# Substitutions in a helical minibinder against a cysteine-rich domain

A phenylalanine on a loop is the landmark of this site, sitting just ahead of one of the target's cysteines and among several other aromatic side chains. The target is a cysteine-rich small domain-containing protein from a Spirochaetota bacterium, and the sequence used may be just one domain of it.

Target sequence: MVKEEILKYFLTQLDFANRHFGFRDCPYYPCHKFPEGQEWLNCVFCYCPFYPCNGKLGPGKWIIGGRGKKVFDCSNCNFIHRDEIVREIFRLLYEGKSFKQISKMLKKEFRREKR

Starting binder, 74 residues: MKHVIKHLLRFAKRYKDDPRQRRLVNIMIELVLKQNGGEITLTVGGVTFTLNPKSEEELDKLISEMIEAVEANQ

Co-folded model of the target and the binder:
Amino acid sequence: MVKEEILKYFLTQLDFANRHFGFRDCPYYPCHKFPEGQEWLNCVFCYCPFYPCNGKLGPGKWIIGGRGKKVFDCSNCNFIHRDEIVREIFRLLYEGKSFKQISKMLKKEFRREKR
Amino acid sequence: MKHVIKHLLRFAKRYKDDPRQRRLVNIMIELVLKQNGGEITLTVGGVTFTLNPKSEEELDKLISEMIEAVEANQ
Repeated sequence: MVKEEILKYFLTQLDFANRHFGFRDCPYYPCHKFPEGQEWLNCVFCYCPFYPCNGKLGPGKWIIGGRGKKVFDCSNCNFIHRDEIVREIFRLLYEGKSFKQISKMLKKEFRREKR
Repeated sequence: MKHVIKHLLRFAKRYKDDPRQRRLVNIMIELVLKQNGGEITLTVGGVTFTLNPKSEEELDKLISEMIEAVEANQ
């Protein structure tokens, strides 16, 4: 169980360490445009835990993928790669929120600026 | 959830010799495990692990073992 003082330490250290969580070794890096104010992608949640969000957290559309199957294409979305979003996800996980609950809270808190 | 933890193991492997970054990754994994409320079972490197750590130290050992399994299966 993570204690409150460990969470505070973690969030503080994460703020200084975020650029280390860009997976520059990935052959597709950078697979998205860098978020505003960042010169890296935060890849901690690279396989977005909210996939498929149907455009609720960022741009995306359903397309036919390389195997002929329907795929949600969010290649123009960098929401999950923002340091502030990653930080907030961990804070909410500490508070006992599920990823489903976190998705709703992030939509309410962060999506409004992109009507 | 399993895919999130498996992806975080890639960072744990990358920083296995960097105690500061490794500890951050361990805490990330612990926070994600909180979601499950109980144990989770993962297969990595062809080896099946049951994750229900009772301490930070036990989690660190499990993560190290999972990294070794990944490296052995390359």

The binder's first helix lies along the target's loops around Phe23 and Cys43 to Tyr47. Its second helix meets a mostly helical surface that includes the target's Phe10, Phe90 and Tyr94. All structures and outcomes here are computed from predicted interfaces, not measured. Each candidate is built on the current lead and compared with it, beginning with the starting binder.

## Lys34→Ile

From what the model says, Lys34→Ile likely diminishes binding by a lot. In the second helix, the binder's Lys34 hydrogen-bonds to the backbone of target Tyr94, which an isoleucine side chain cannot do. Losing that bond may matter, but the variant has no reliable predicted placement on the target, so the cause is uncertain.

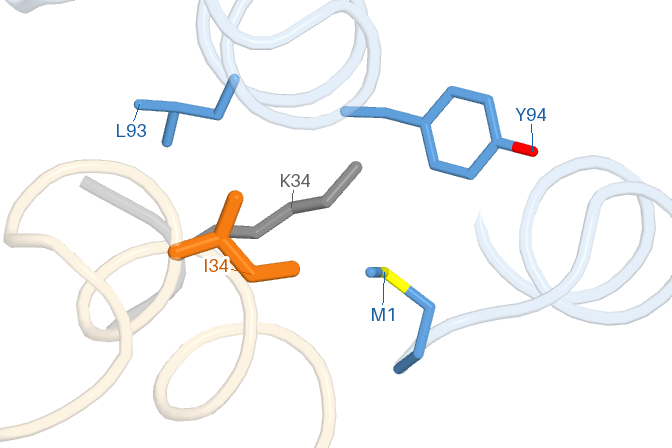
Lys34→Ile overlaid on the earlier design's pose near target Leu93 and Tyr94, with the old side chain gray, the new one orange and target residues blue. Only one of the repeated predictions is pictured each time, with dashes for its possible hydrogen bonds; some don't hold up in repeat predictions, and the text doesn't count them.

## His3→Phe and Arg10→Ile

The variant with His3→Phe and Arg10→Ile is predicted to bind about equally well. Both first-helix positions keep their partners, with position 3 against target Tyr47 and position 10 against target Phe23. Elsewhere, binder Tyr15 stops packing on target His20, and binder Gln35 loses its hydrogen bond to the backbone of target Phe99. Greasier side chains seem to add little here, and neither is kept.

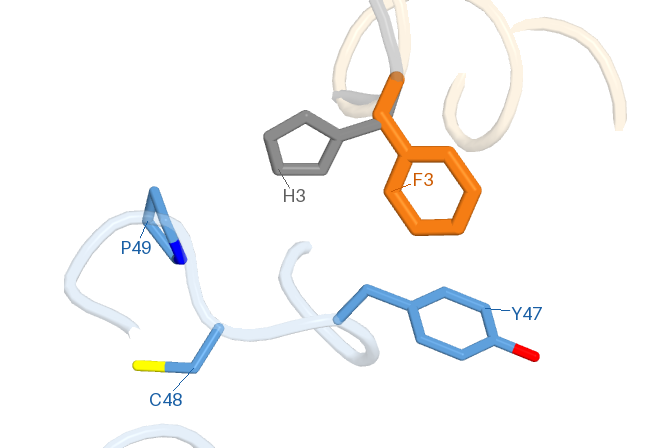
His3→Phe beside target Tyr47, Cys48 and Pro49.

## Val25→Thr

Val25→Thr appears inconsequential for predicted binding. Valine in the second helix rests on target Phe21, while the similarly shaped but more polar threonine only grazes it. Binder Gln35 again loses its bond to the target's Phe99 backbone. The valine contact looks peripheral, and the current lead stands.

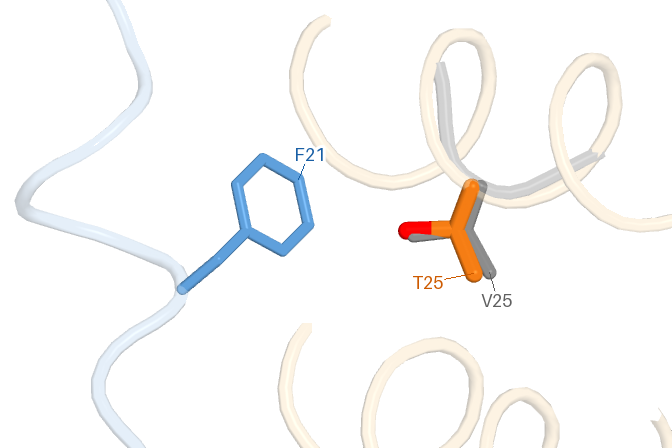
Val25→Thr next to target Phe21.

## Arg20→Lys

Going by the model, Arg20→Lys likely has no effect on binding. The arginine, in the second helix, hydrogen-bonds to target Gln13, whereas lysine keeps the charge but finds no lasting partner. That bond is apparently dispensable, although arginine stays.

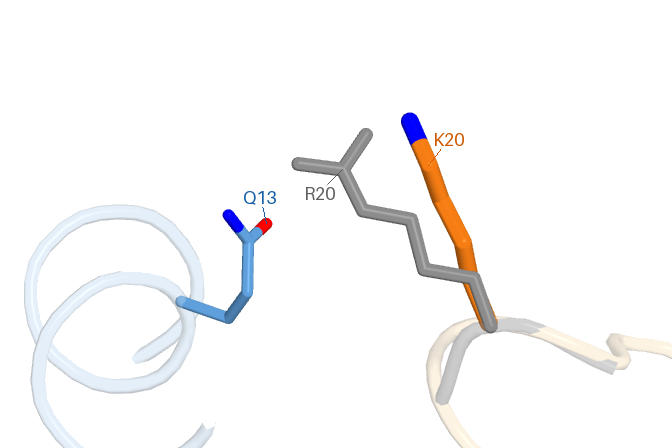
Arg20→Lys near target Gln13.

## Ile27→Phe

The Ile27→Phe variant probably binds about as well as the current lead, by prediction. Isoleucine in the second helix contacts target Ile6 and Phe10, and the ring keeps Phe10 while trading Ile6 for Tyr94. Binder Leu24 picks up target Leu14, but binder Arg23 leaves target Tyr9 and the Gln35 bond to target Phe99 drops out. Gains and losses may cancel, and this candidate is not adopted.

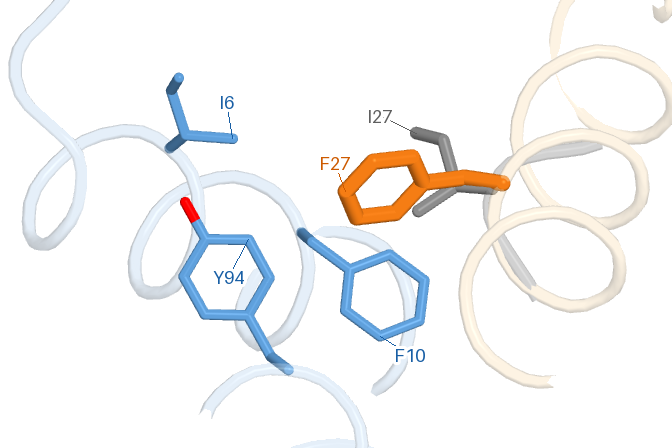
Ile27→Phe among target Ile6, Phe10 and Tyr94.

## His7→Asn

His7→Asn appears beneficial to computed binding. Histidine in the first helix packs against target Phe23, Cys46 and Tyr47 and hydrogen-bonds to the backbone of Cys43. Asparagine keeps Phe23, packs on Val44 and bonds instead to the backbone of Val44 and Cys46. A short amide can both donate and accept hydrogen bonds, which plausibly suits the exposed backbone of this loop.

The second helix also gains hydrophobic contacts: binder Leu24 and Met28 reach target Leu14, and binder Val32 reaches target Phe90. The contacts of binder Tyr15 with target His20 (packing), Arg23 with Tyr9, and Gln35 with the Phe99 backbone are lost. This candidate becomes the current lead.

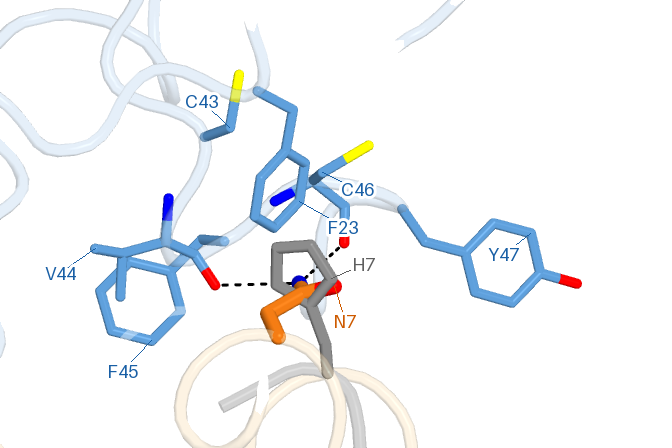
His7→Asn beside target Phe23 and the loop from Cys43 to Tyr47.

## Asn7→Gln

According to the model, Asn7→Gln likely weakens binding. Glutamine offers the same amide one methylene farther out. It packs on target Phe23 and Cys46 and bonds to the Cys43 backbone, much as histidine does, giving up asparagine's bonds to Val44 and Cys46. Binder Leu24 gains target Phe21, but binder Leu8, Met28 and Val32 lose target Val44, Leu14 and Phe90, respectively. Reach seems to matter as much as chemistry, and asparagine stays.

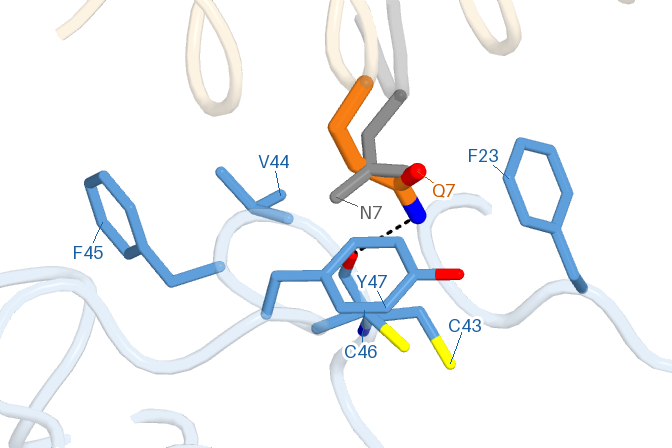
Asn7→Gln beside target Phe23, Cys43, Val44 and Cys46.

## Leu31→Glu

The Leu31→Glu variant is expected to bind much worse. Leucine in the second helix nestles against target Phe10, Leu93 and Tyr94, while glutamate only brushes the last two. Binder Asn7 also stops packing on target Val44, and binder Leu24 and Met28 lose target Leu14. A carboxylate is costly to strip of water, and this greasy patch probably offers nothing in return. Leucine is retained.

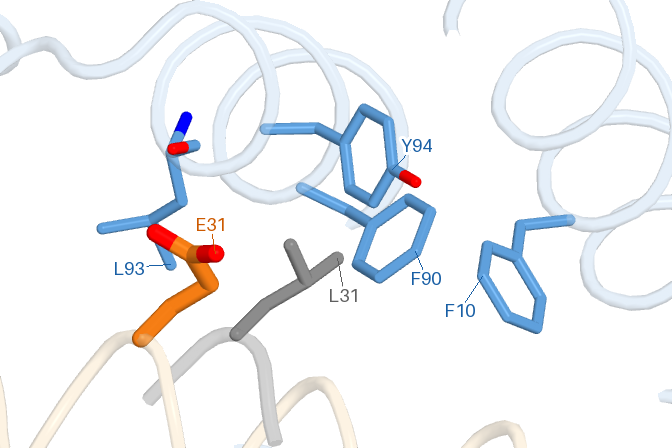
Leu31→Glu among target Phe10, Phe90, Leu93 and Tyr94.

## Phe11→Glu and Gln21→Leu

Together, Phe11→Glu and Gln21→Leu appear severely detrimental to predicted binding. Binder Phe11, in the first helix, sits against target Phe21, Phe23 and Val44, while binder Gln21, in the second, hardly reaches target Ala17. The model cannot dock the variant with confidence. A charge among those hydrophobic side chains is the natural suspect, but the substitutions are not separated, and both are dropped.

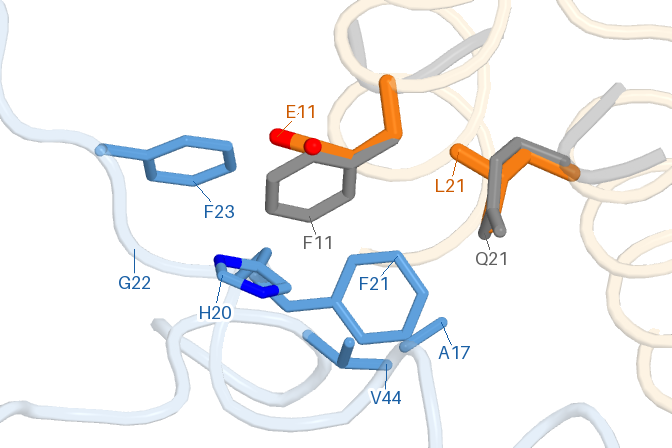
Phe11→Glu and Gln21→Leu overlaid on the earlier design's pose, near target Ala17, Phe21, Phe23 and Val44.

## Arg23→Val

The model suggests that Arg23→Val likely leaves binding unchanged. In the current lead this second-helix arginine has no persistent contact with the target, and valine makes none either. With little at stake at the interface, the lead stays as it is.

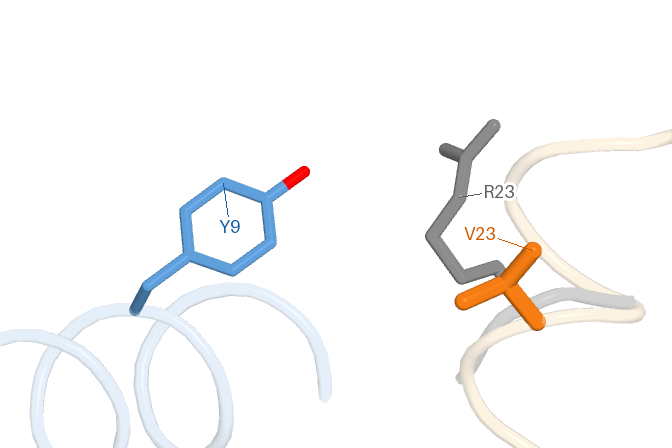
Arg23→Val near target Tyr9.

## Phe11→Leu

The Phe11→Leu variant probably binds better, as modelled. Leucine keeps the packing on target Phe21 and Phe23 and gives up Val44, while binder Tyr15 loses its hydrogen bond to the backbone of target His20. Since contacts are only lost, they do not explain the gain. Perhaps a smaller aliphatic side chain fits more comfortably against the target's rings. Leu11 joins Asn7 in the current lead.

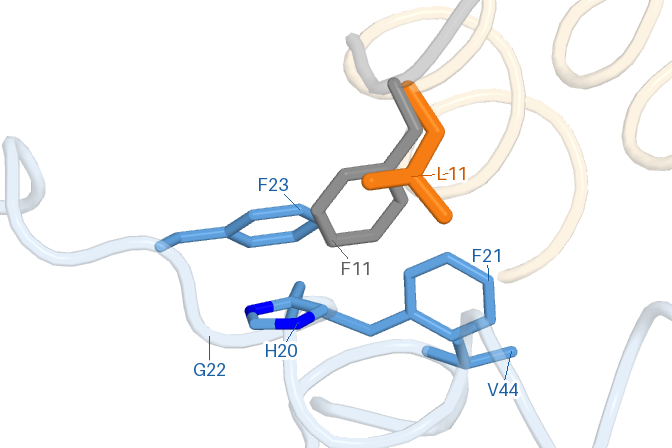
Phe11→Leu beside target Phe21, Phe23 and Val44.

## Arg20→Asn

Arg20→Asn appears neutral for computed binding. By now the binder's arginine only skims target Gln13, and asparagine holds no contact at all. As with lysine, this position seems to contribute little, and the substitution is not carried forward.

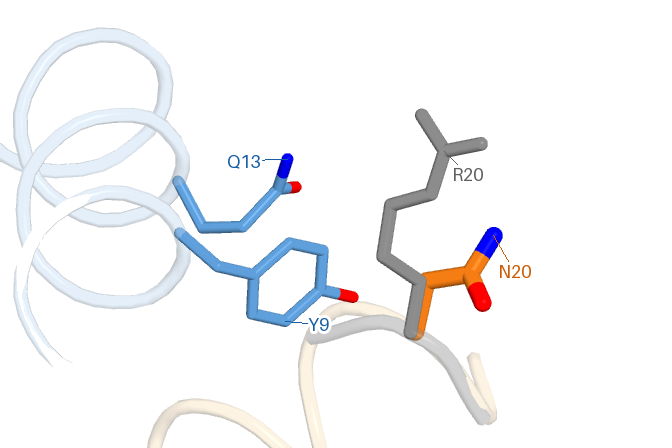
Arg20→Asn near target Tyr9 and Gln13.

## Ile27→Phe and Gly38→Glu

From what the model says, Ile27→Phe with Gly38→Glu likely enhances binding. Binder Ile27 now contacts only target Phe10, and phenylalanine adds Tyr94, although binder Leu31 loses target Leu93. Position 38, in a binder loop, stays clear of the target as either residue.

It is tempting to credit the ring, but Ile27→Phe alone is about neutral on the starting binder. The gain could come from the changed background, from Glu38 or from the combination. Both substitutions enter the current lead.

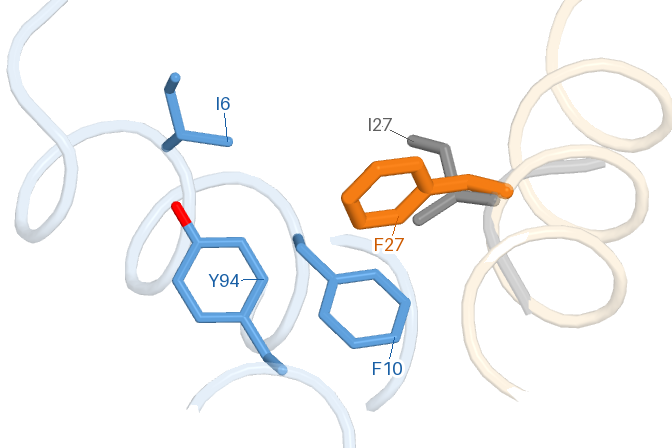
Ile27→Phe, one substitution of the pair, with target Ile6, Phe10 and Tyr94.

## Leu8→Asn and Tyr15→Phe

The variant carrying Leu8→Asn and Tyr15→Phe is predicted to bind far more weakly. In the first helix, Leu8 packs on target Val44, which asparagine scarcely reaches. Binder Tyr15 only grazes target His20 and Phe21, while phenylalanine settles on His20.

Binder Asn7 loses both its packing and its backbone bond with target Val44, and binder Met28 loses target Leu14, though binder Leu31 gains target Phe90 and Leu93. The loosened grip on Val44 is a plausible cause, but neither substitution is isolated. Both are discarded.

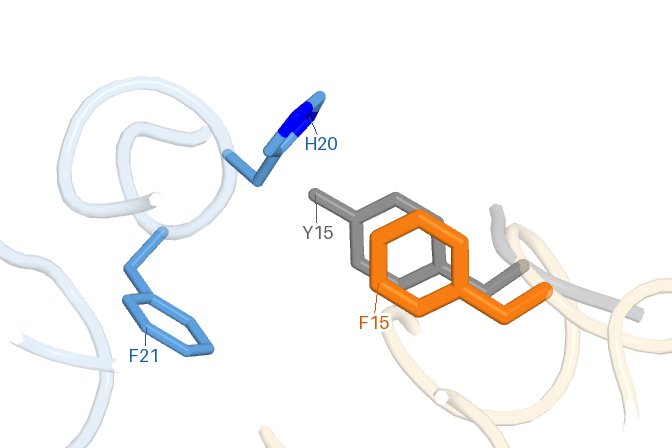
Tyr15→Phe, one substitution of the pair, beside target His20 and Phe21.

## Arg14→Phe and Tyr15→Thr

Arg14→Phe with Tyr15→Thr appears strongly detrimental to modelled binding. The first-helix Arg14 hydrogen-bonds to the backbone of target His20 and Gly22, while phenylalanine has no side-chain donor and merely brushes target Asp25. Threonine loses the faint contacts of binder Tyr15 with target His20 and Phe21. The arginine's bonds look like the larger loss, though that is an inference from a pair. The current lead is unchanged.

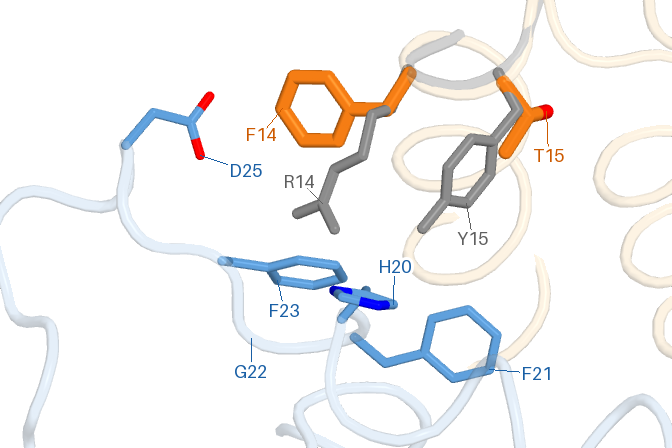
Arg14→Phe and Tyr15→Thr along the target loop from His20 to Asp25.

## Arg14→Ser and Phe27→Pro

By the model's account, Arg14→Ser with Phe27→Pro likely diminishes binding sharply. Serine is too short to reproduce the arginine's bonds to target His20 and Gly22. Proline loses target Tyr94, keeps only a trace of contact with target Phe10 and may distort the second helix. Binder Leu31 gains target Leu93, while binder Val32 loses target Phe90. Either substitution could be responsible, and neither is kept.

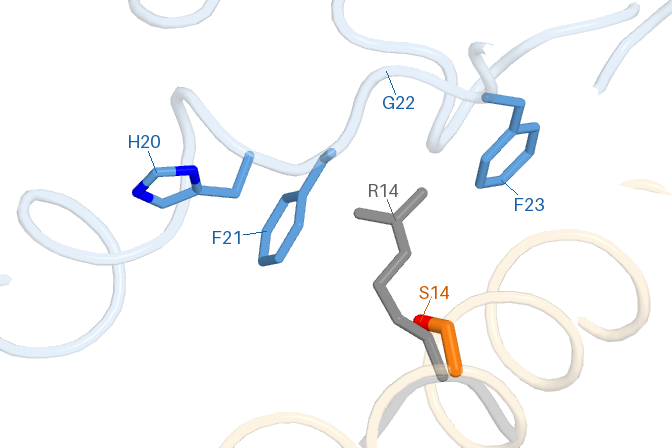
Arg14→Ser, one substitution of the pair, near target His20, Phe21, Gly22 and Phe23.

## Leu11→Tyr

The Leu11→Tyr variant is computed to bind much worse. Tyrosine keeps leucine's packing on target Phe21 and Phe23, adds Val44 and even hydrogen-bonds to the Phe21 backbone, so the contacts alone do not account for the drop. Because leucine also outperforms phenylalanine, a ring may crowd this spot, and a partly buried hydroxyl may cost more than its bond repays. Leucine remains.

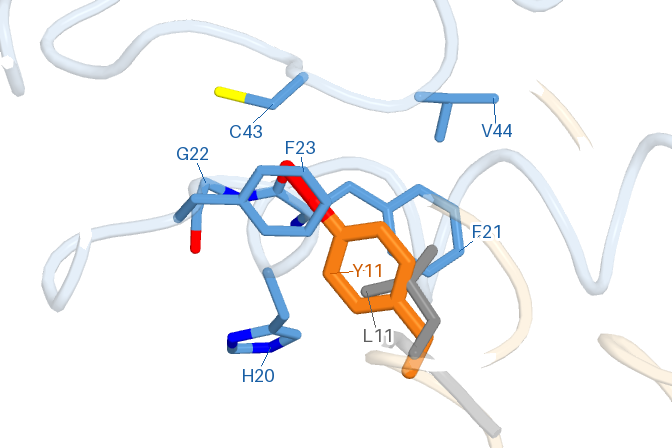
Leu11→Tyr among target Phe21, Phe23, Cys43 and Val44.

## Leu24→Phe and Val32→Leu

Leu24→Phe with Val32→Leu appears detrimental to predicted binding. Both enlarge second-helix side chains. Position 24 keeps target Phe10, Gln13 and Leu14 and adds Phe21, while position 32 keeps target Phe99 but trades Phe90 for Leu93. Binder Met28 loses target Leu14. Extra bulk may disturb an already snug fit, though the blame cannot be divided, and the pair is dropped.

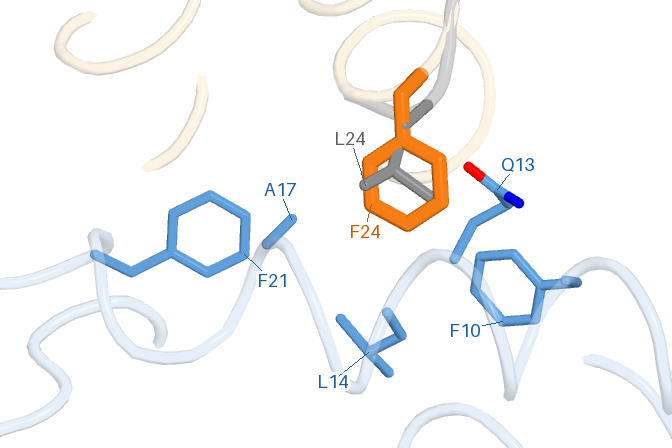
Leu24→Phe, one substitution of the pair, with target Phe10, Gln13, Leu14 and Phe21.

## Arg10→Met

From what the model says, Arg10→Met likely makes no difference to binding. The first-helix arginine lies against target Phe23 and forms a salt bridge with target Asp25, and methionine keeps only the packing. The salt bridge seems to be worth little, perhaps because water competes for it. Arginine stays.

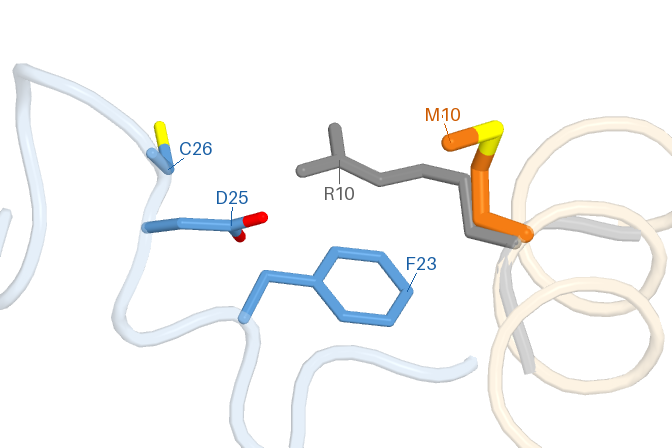
Arg10→Met beside target Phe23, Asp25 and Cys26.

## What this target wants from a binder

The best design carries His7→Asn, Phe11→Leu, Ile27→Phe and Gly38→Glu. It is predicted to bind far better than the starting binder, with a confidently modelled interface.

Final binder: MKHVIKNLLRLAKRYKDDPRQRRLVNFMIELVLKQNGEEITLTVGGVTFTLNPKSEEELDKLISEMIEAVEANQ

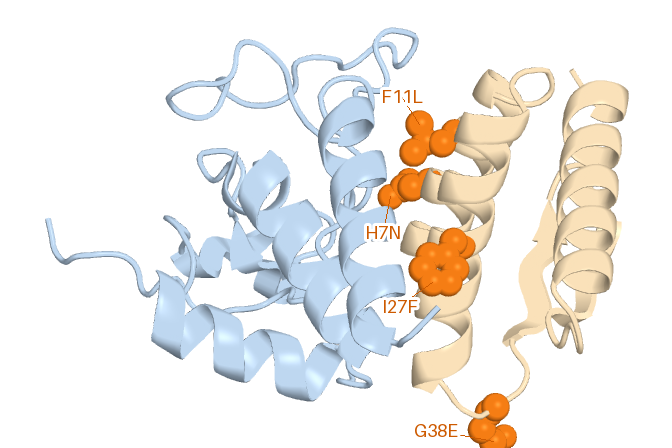
The final complex, with the target pale blue, the binder pale orange and the side chains that differ from the start as orange spheres.

On the first helix, the predictions favor a short amide at position 7, where asparagine bonds to the backbone of target Val44 and Cys46 and does better than histidine or glutamine. At position 11 they favor leucine over an aromatic ring against target Phe21 and Phe23. Binder Leu8 on target Val44 and binder Arg14 on the backbone of target His20 and Gly22 look worth keeping, although each is only replaced as part of a pair.

On the second helix, the predictions favor a hydrophobic face of Leu24, Phe27, Met28, Leu31 and Val32, covering target Phe10, Leu14, Phe90, Tyr94 and Phe99. Leu31 has the clearest individual support, and Met28 is never varied. Binder positions 3, 10, 20, 23 and 25 tolerate the substitutions tried without gaining from them.

The predictions argue against a charge at position 31, tyrosine at 11, isoleucine in place of Lys34, and enlarging 24 and 32 together. Glutamate at 11 and proline at 27 are also suspect, on evidence from pairs. Overall they favor well-fitted hydrophobic side chains, with polar groups of the right length to meet the target's loop backbone.